# Side-chain swaps in a nanobody against PhoU

The target was PhoU, the phosphate-specific transport system accessory protein from Bacillota. Its site was a mostly helical surface of leucines and aromatic rings set among charged and polar residues.

Target: MRKTFDAELQELNAEMIDMAAAAEDVIDAVTQSLTSADHDAAKGAVEMTKHMDQMERDIENRCLRLLLQQQPVARDLRTISAALKMVTDLQRIGDQCANIAELSGLLGNPGSSQAMKDIRTMSQKAGIMVKRSIFAYANRDTSSAREVVDLDDEVDRLFQAVKHELVELIVNNRGEADQAIDLIIIAKYLERIADHAVNIAQWAIYCVTGELAG

Starting nanobody: QVQLVESGGGLVQPGGSLRLSCVASGFTFSGDNDYVMGWFRQAPGKEREGLSLIRLFHGGRTSYSDSVKGRFTISRDNAKNTVYLQMNSLKPEDTAVYYCVAYYLGLGLDPTYWGQGTQVTVSS

Structure prediction before any mutation:
């Protein structure tokens, strides 16, 4: 029945929005655990990523059910295929957050260095990018999706700045080398989160236009 | 040029089993691909009914309609570029033409490919 199919598409969009909100919440939680040495926030973040795994399974099952129930027209097929691709990126964002949470549990107090300020900014921008990329998909808004791509340039610049700052710390202060290396790894995970948000934004553009941005 | 060729249909008694095969050409299962494949059927005078799908990328997740869940099993053989439908506990209401389908979910094109169909008849 066409009304049932449309209702399931509507629920798919709602589930995608909910999963993006969960991803943003996890990013915020791991950022809190880093900047305030809050190891309980890190444990909470890991539990949140388990919920995202179930959200991924539910979304995938709905996408296959939609394909099974109806022969979708081209626009609907792009919506379903984009969701199947995006949900993988969202789940991998959760994995990167779990990795950050594990490393934050091993860190001492990282202080308030410029590198930590830049890591916090990277995290805030990554969270915005994830939320905006899924809302661009749900609203068929290619302009918002292109803004997500522009935000990635800033995350890339911040990563290079963080890497430079932490290398200088290692050179000048050998006793902090292990912690500095862990912080570089955390910054790399945040850069990967931003890369996944770019992938989501590109699928949102594809959903609307039928082509990836060239 | 994706082509799907079904085989394995025929006449079977109620309670019996059949295994349908769908050989795909024009792409490979074992490489990166963007296909979801599966089976639909159409009984005389009825609408085409989806039975089962298998995602050929990212881990091979499957889905089943309620009408066949527990009786039918979809599977694949990557080396043979083939998707199977194992049909058990067949009933007269399973009599239909069975079609293999492939949904292409990649970039630039959105075609759905269908096989020619294979007849399954369940009667005593």

Every structure and binding outcome here was computed, and nothing was measured. Numbering runs sequentially along each chain, without an antibody scheme. Each candidate was built on and compared with the incumbent, the best design so far.

## Val36Met/Leu53Ile/Tyr103Met/Leu105Ile

The binder's Val36, Leu53 and Tyr103 together covered target Leu64, Leu67 and Leu68, while its Leu105 touched target Leu77 and Ser81. When these swaps were introduced, predicted binding was greatly weakened. No reliable pose emerged to show which was responsible.

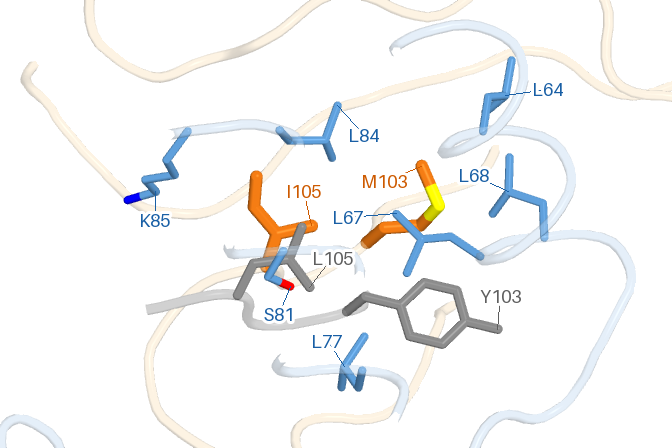
Leu105Ile and Tyr103Met appear with old side chains gray, new ones orange, and target residues, including Leu67 and Leu77, blue. These views use one predicted model apiece and draw its polar contacts as dashes; the text goes by what most predictions agree on, which may be fewer bonds.

## Asp34Tyr

Asp34, in the binder's CDR1 loop, formed a salt bridge with target Lys85. With tyrosine, the modelled association seemed to hold, and the incumbent stayed. The ring packed against that lysine and binder His58 gained a hydrogen bond to target Thr88, perhaps offsetting the lost charge pair.

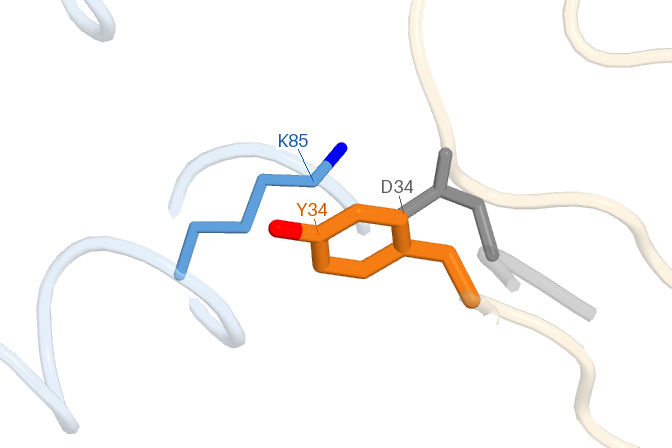
Asp34Tyr is shown with target Lys85.

## Leu53Phe/Arg55Trp/Tyr103Trp/Leu105His

Binder Arg55 paired with target Glu60, and the other three residues lay against target leucines. Predicted binding under these swaps was severely impaired. The pose was uncertain, but the added bulk may have crowded the interface.

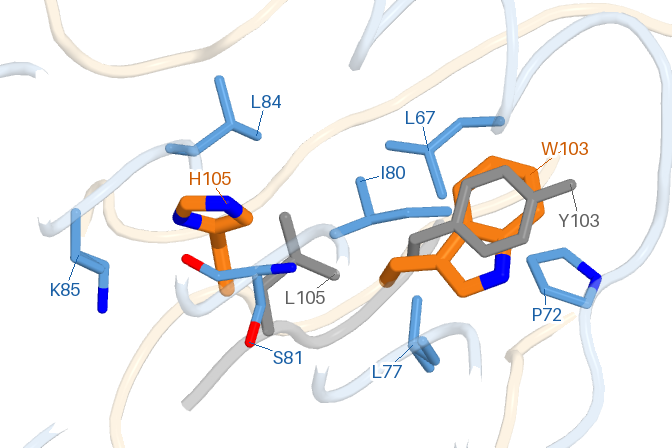
Leu105His and Tyr103Trp are overlaid on the incumbent's pose near target Leu67, Leu77 and Ser81.

## Leu53Phe

Leu53 in CDR2 rested against target Leu64, Leu67 and Leu68. When phenylalanine alone was introduced, predicted binding was weakened. No dependable pose resulted; a rigid ring may fit these leucines less well than a smaller, branched chain.

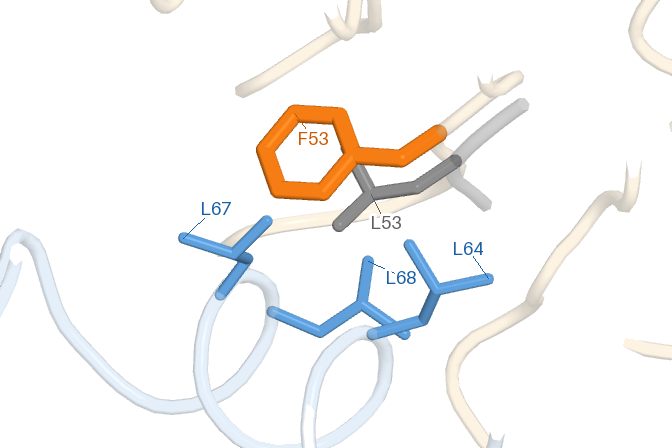
Leu53Phe appears with target Leu64, Leu67 and Leu68.

## Tyr104Asn

Tyr104 in CDR3 only grazed target Leu77. With asparagine, the computed association seemed to hold, leaving the incumbent in place. The new residue made no lasting target contact, suggesting that the ring had contributed little.

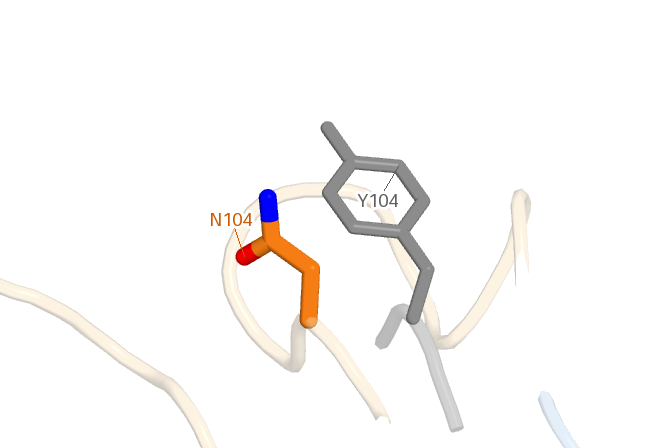
Tyr104Asn is shown with no target residue close enough to draw.

## Arg55Tyr/Tyr103Arg/Leu105Asp/Gly106His

Binder Arg55 paired with target Glu60, Tyr103 and Leu105 met target leucines, and the Gly106 backbone hydrogen-bonded to target Tyr206. Predicted binding under these swaps was impaired. The binder could not be placed reliably, though burying new charges against leucines was a plausible cost.

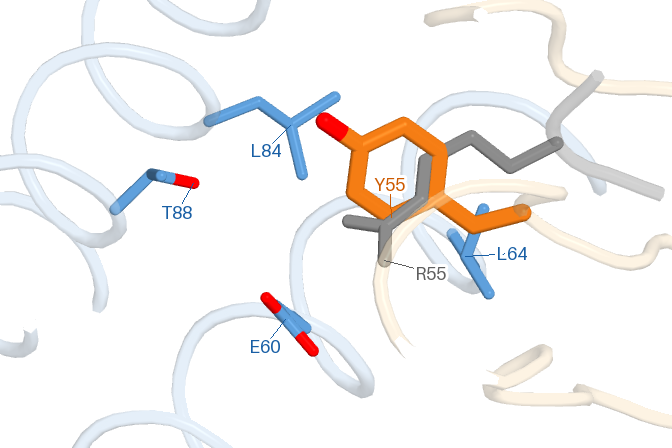
Arg55Tyr appears with target Glu60, Leu64, Leu84 and Thr88.

## Tyr104His

Binder Tyr104 still lay just within reach of target Leu77. When histidine was introduced, predicted binding was essentially unchanged, and the swap was not kept. Like asparagine, histidine found no steady partner, as expected of a peripheral position.

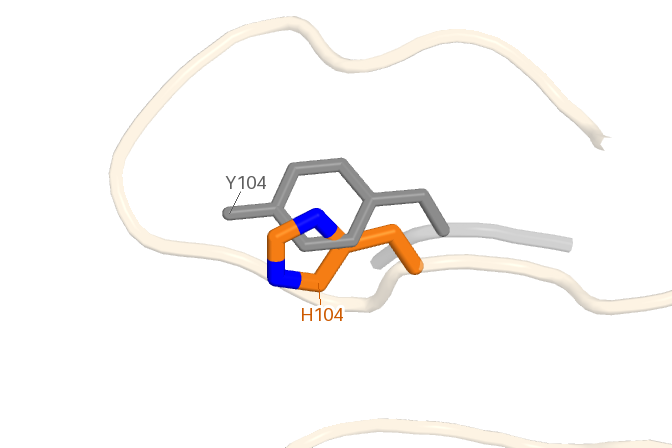
Tyr104His is shown with no target residue within drawing range.

## Asp110Trp

Asp110 in CDR3 brushed target Ala74 and Leu77. With tryptophan, the modelled association seemed to hold, so the incumbent remained. The indole spread over target Leu77, Arg78, Ser81 and Tyr206, and binder Arg48 gained a backbone hydrogen bond to target Gln70. Why this brought no benefit was unclear.

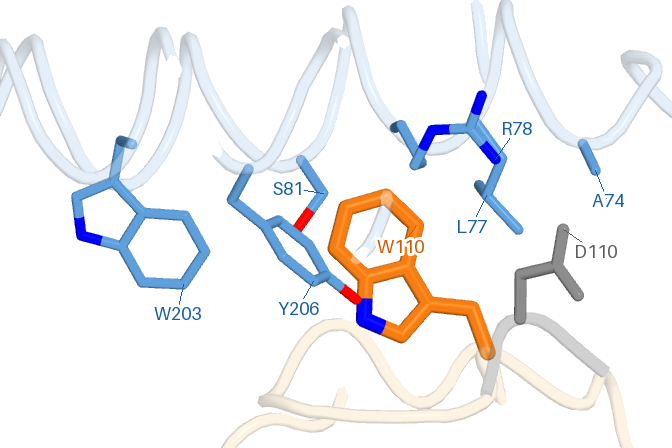
Asp110Trp appears with target Leu77, Arg78, Ser81 and Tyr206.

## Leu53His/Arg55Leu/Tyr103Leu/Leu105Asp

The binder's Leu53, Tyr103 and Leu105 contacted target leucines, and its Arg55 bridged to target Glu60. Predicted binding under these swaps was sharply impaired. No trustworthy pose was found; histidine and aspartate may have shed water without finding polar partners.

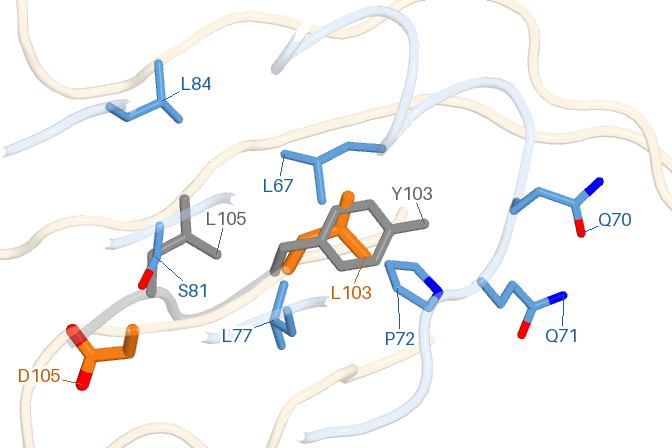
Leu105Asp and Tyr103Leu are overlaid on the incumbent's pose near target Leu67, Leu77 and Ser81.

## Leu107Ile

Leu107 in CDR3 leaned on target Tyr206 and Leu212. When isoleucine was introduced, predicted binding improved, making this candidate the incumbent. Ile107 kept both partners and added target Trp203. Binder Pro111 reached target Leu77, while binder Val36 lost target Leu67. Branching nearer the backbone may have favored a better-fitting loop shape.

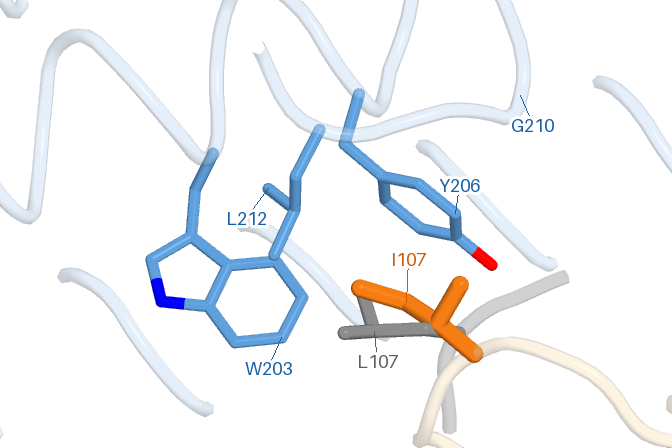
Leu107Ile is shown with target Trp203, Tyr206 and Leu212.

## Leu105Phe

Binder Leu105 now touched target Ser81 and Leu84. With phenylalanine, the computed association seemed to deteriorate. The ring added target Leu67, but binder His58, Arg61 and Ile107 lost their packing against target Thr88, Glu60 and Tyr206, respectively. Accommodating it probably shifted the wider interface.

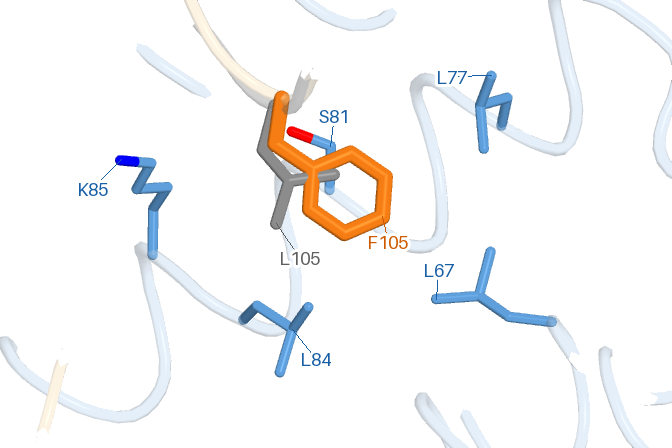
Leu105Phe appears with target Leu67, Ser81 and Leu84.

## Leu53Phe alongside Ile107

In this incumbent, Leu53 contacted target Leu67 and Leu68. Predicted binding under the phenylalanine swap was severely impaired. The pose was again unresolved, supporting the inference that this position had little room for a ring.

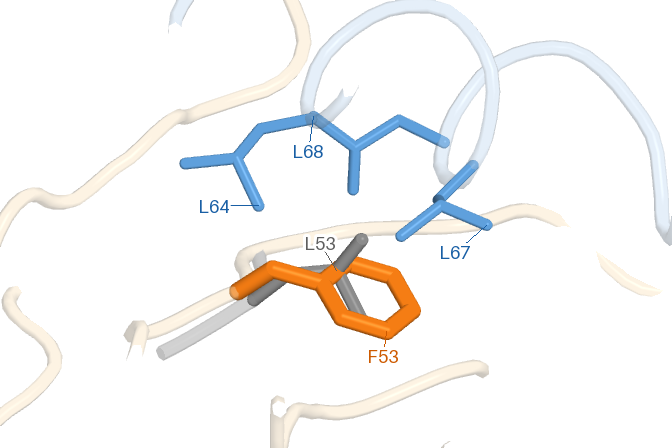
Leu53Phe is shown with target Leu64, Leu67 and Leu68.

## Ile107Pro

Binder Ile107 sat against target Trp203, Tyr206 and Leu212. When proline was introduced, predicted binding was essentially unchanged, and isoleucine stayed. Proline retained only Leu212, while binder Val36 and Arg61 picked up target Leu67 and Leu64, respectively. Proline and isoleucine both restrict the backbone, so loop shape may have mattered more than aromatic contact.

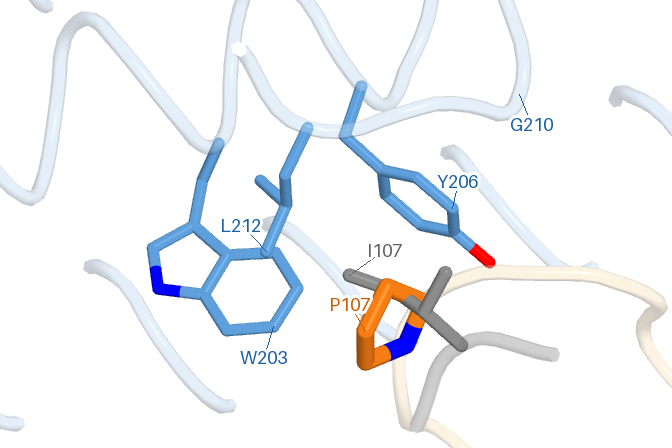
Ile107Pro appears with target Trp203, Tyr206 and Leu212.

## His58Leu/Arg61Lys/Tyr103Trp/Ile107Val

On the binder, His58 touched target Thr88, Arg61 paired with target Glu60, Tyr103 hydrogen-bonded to target Leu67's backbone, and Ile107 met the target's aromatic patch. With these swaps, the modelled association seemed to deteriorate greatly.

Leu58 kept its contact, but Lys61 switched to target Glu56, Trp103 lost the hydrogen bond, and Val107 held only target Leu212. Several losses may have compounded, though none was isolated.

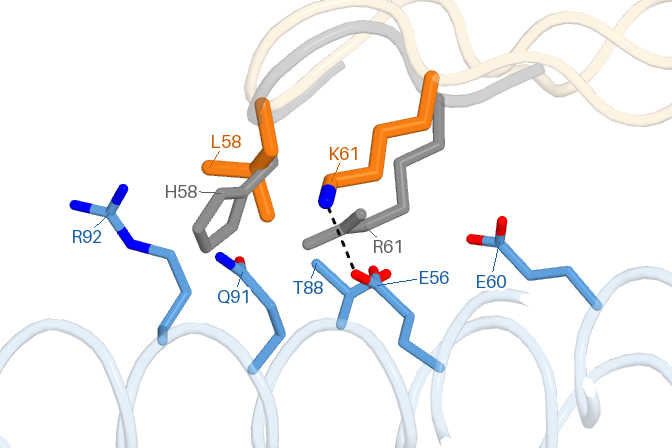
Arg61Lys and His58Leu appear near target Glu56, Glu60 and Thr88, with the old binder laid onto the new pose.

## Arg55Ile

Arg55 in CDR2 formed a salt bridge with target Glu60. Predicted binding under this swap improved, and Ile55 joined the incumbent. It packed against target Glu60 and Leu64; binder Phe57 regained target Lys85, while binder Val36 lost Leu64. Water competes for exposed salt bridges, so compact nonpolar packing may have been worth more.

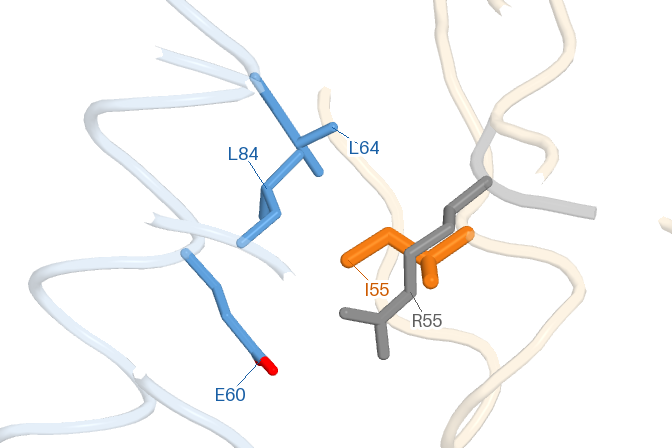
Arg55Ile is shown with target Glu60, Leu64 and Leu84.

## Asp34Asn/Arg61Gln/Gly106Ala/Asp110Thr

Binder Asp34 paired with target Lys85, and binder Arg61 paired with target Glu60 but lay near the target's like-charged Arg57. In CDR3, the Gly106 backbone bonded to target Tyr206, while Asp110 had no steady partner. When these swaps were introduced, predicted binding improved, and all were carried forward.

Asn34 hydrogen-bonded to target Lys85, and Gln61 to target Arg57's backbone. Ala106 lost the bond to Tyr206, but Thr110 supplied one and packed against both that ring and target Trp203. Relieved repulsion and new hydrogen bonds may have helped, although no single swap could be credited.

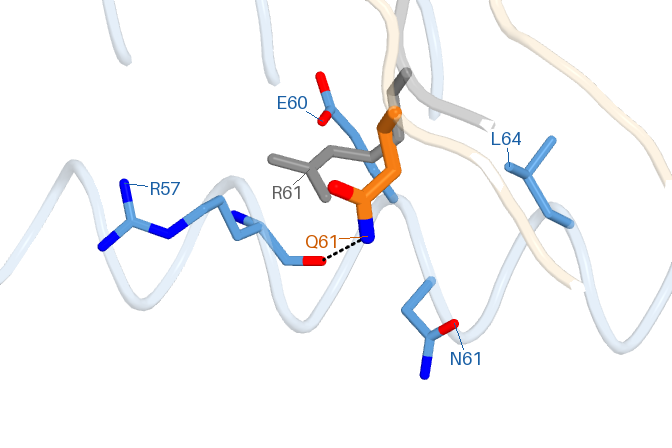
Arg61Gln appears with target Arg57, Glu60, Asn61 and Leu64.

## Gly108Val

Gly108 in CDR3 skimmed target Tyr206 and Leu212. With valine, the computed association seemed to deteriorate. Valine itself made only faint contact. Despite gains elsewhere, binder Tyr103, Leu105 and Ile107 lost target Leu77, Lys85 and Gln202, respectively, suggesting that the loop relied on glycine's backbone freedom.

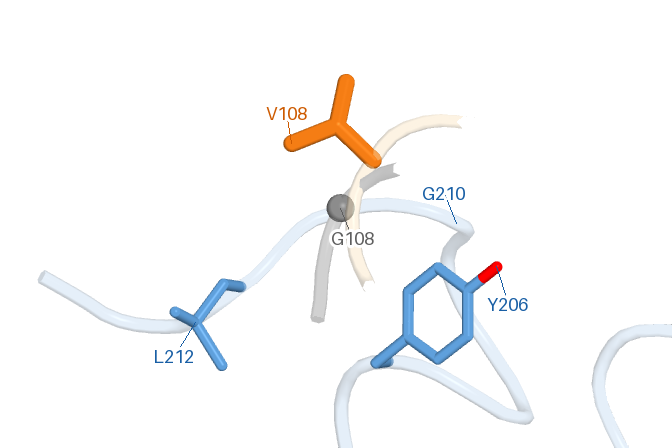
Gly108Val is shown with target Tyr206, Gly210 and Leu212.

## Phe57Trp

Phe57 in CDR2 lay against target Lys85. Predicted binding under this swap was preserved, and the incumbent stood. Tryptophan kept that contact, reached target Leu84 and hydrogen-bonded to target Thr88. These additions did not explain the unchanged outcome.

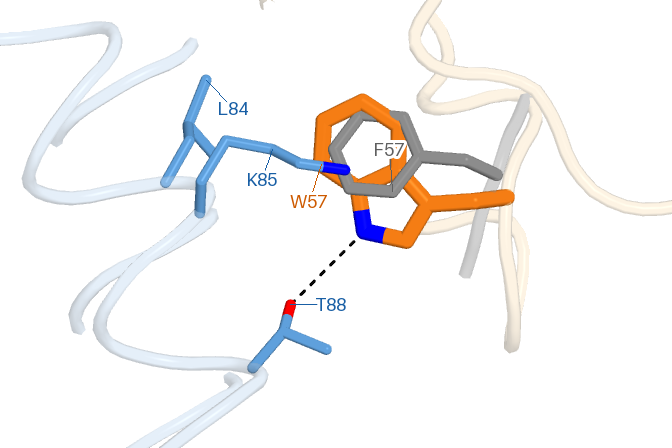
Phe57Trp appears with target Leu84, Lys85 and Thr88.

## Asp34Asn/Arg55Ile/Arg61Gln/Gly106Ala/Leu107Ile/Asp110Thr

The best design overall carried these six swaps. It had a confidently modelled interface and was predicted to bind far better than the starting nanobody.

Final nanobody: QVQLVESGGGLVQPGGSLRLSCVASGFTFSGDNNYVMGWFRQAPGKEREGLSLIILFHGGQTSYSDSVKGRFTISRDNAKNTVYLQMNSLKPEDTAVYYCVAYYLAIGLTPTYWGQGTQVTVSS

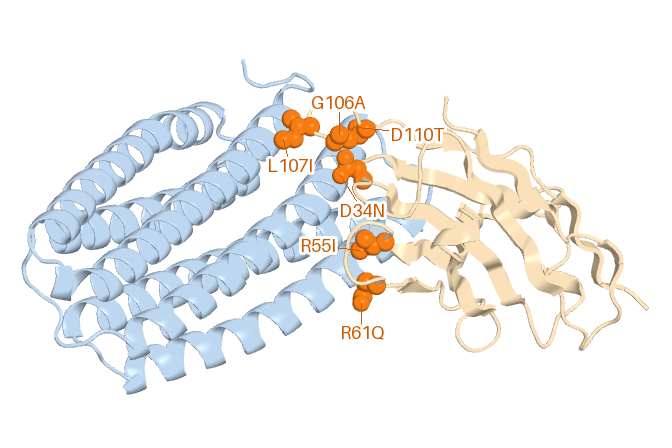
The final complex shows the target in pale blue and the binder in pale orange, with changed side chains as orange spheres.

## What PhoU wants from a binder

The predictions favored compact nonpolar side chains at the core: binder Leu53 and Ile55 on the leucine patch around target Leu64, supported by framework Phe40 and Ser63, and binder Leu105 against target Ser81, Leu84 and Lys85. Binder Tyr103 covered target Leu67 and Leu77, though it was never swapped alone.

Near target Trp203, Tyr206 and Leu212, they favored isoleucine or proline at binder position 107, followed by glycine. The binder's neutral hydrogen-bonding residues Asn34, Gln61 and Thr110 were favored as a group with Ala106. Its position 104 tolerated smaller polar residues, and 57 accepted either aromatic ring tried.

The predictions argued against phenylalanine at binder positions 53 or 105, valine at 108, and replacing several core residues at once. Extra contacts from a larger side chain were not enough to improve predicted binding.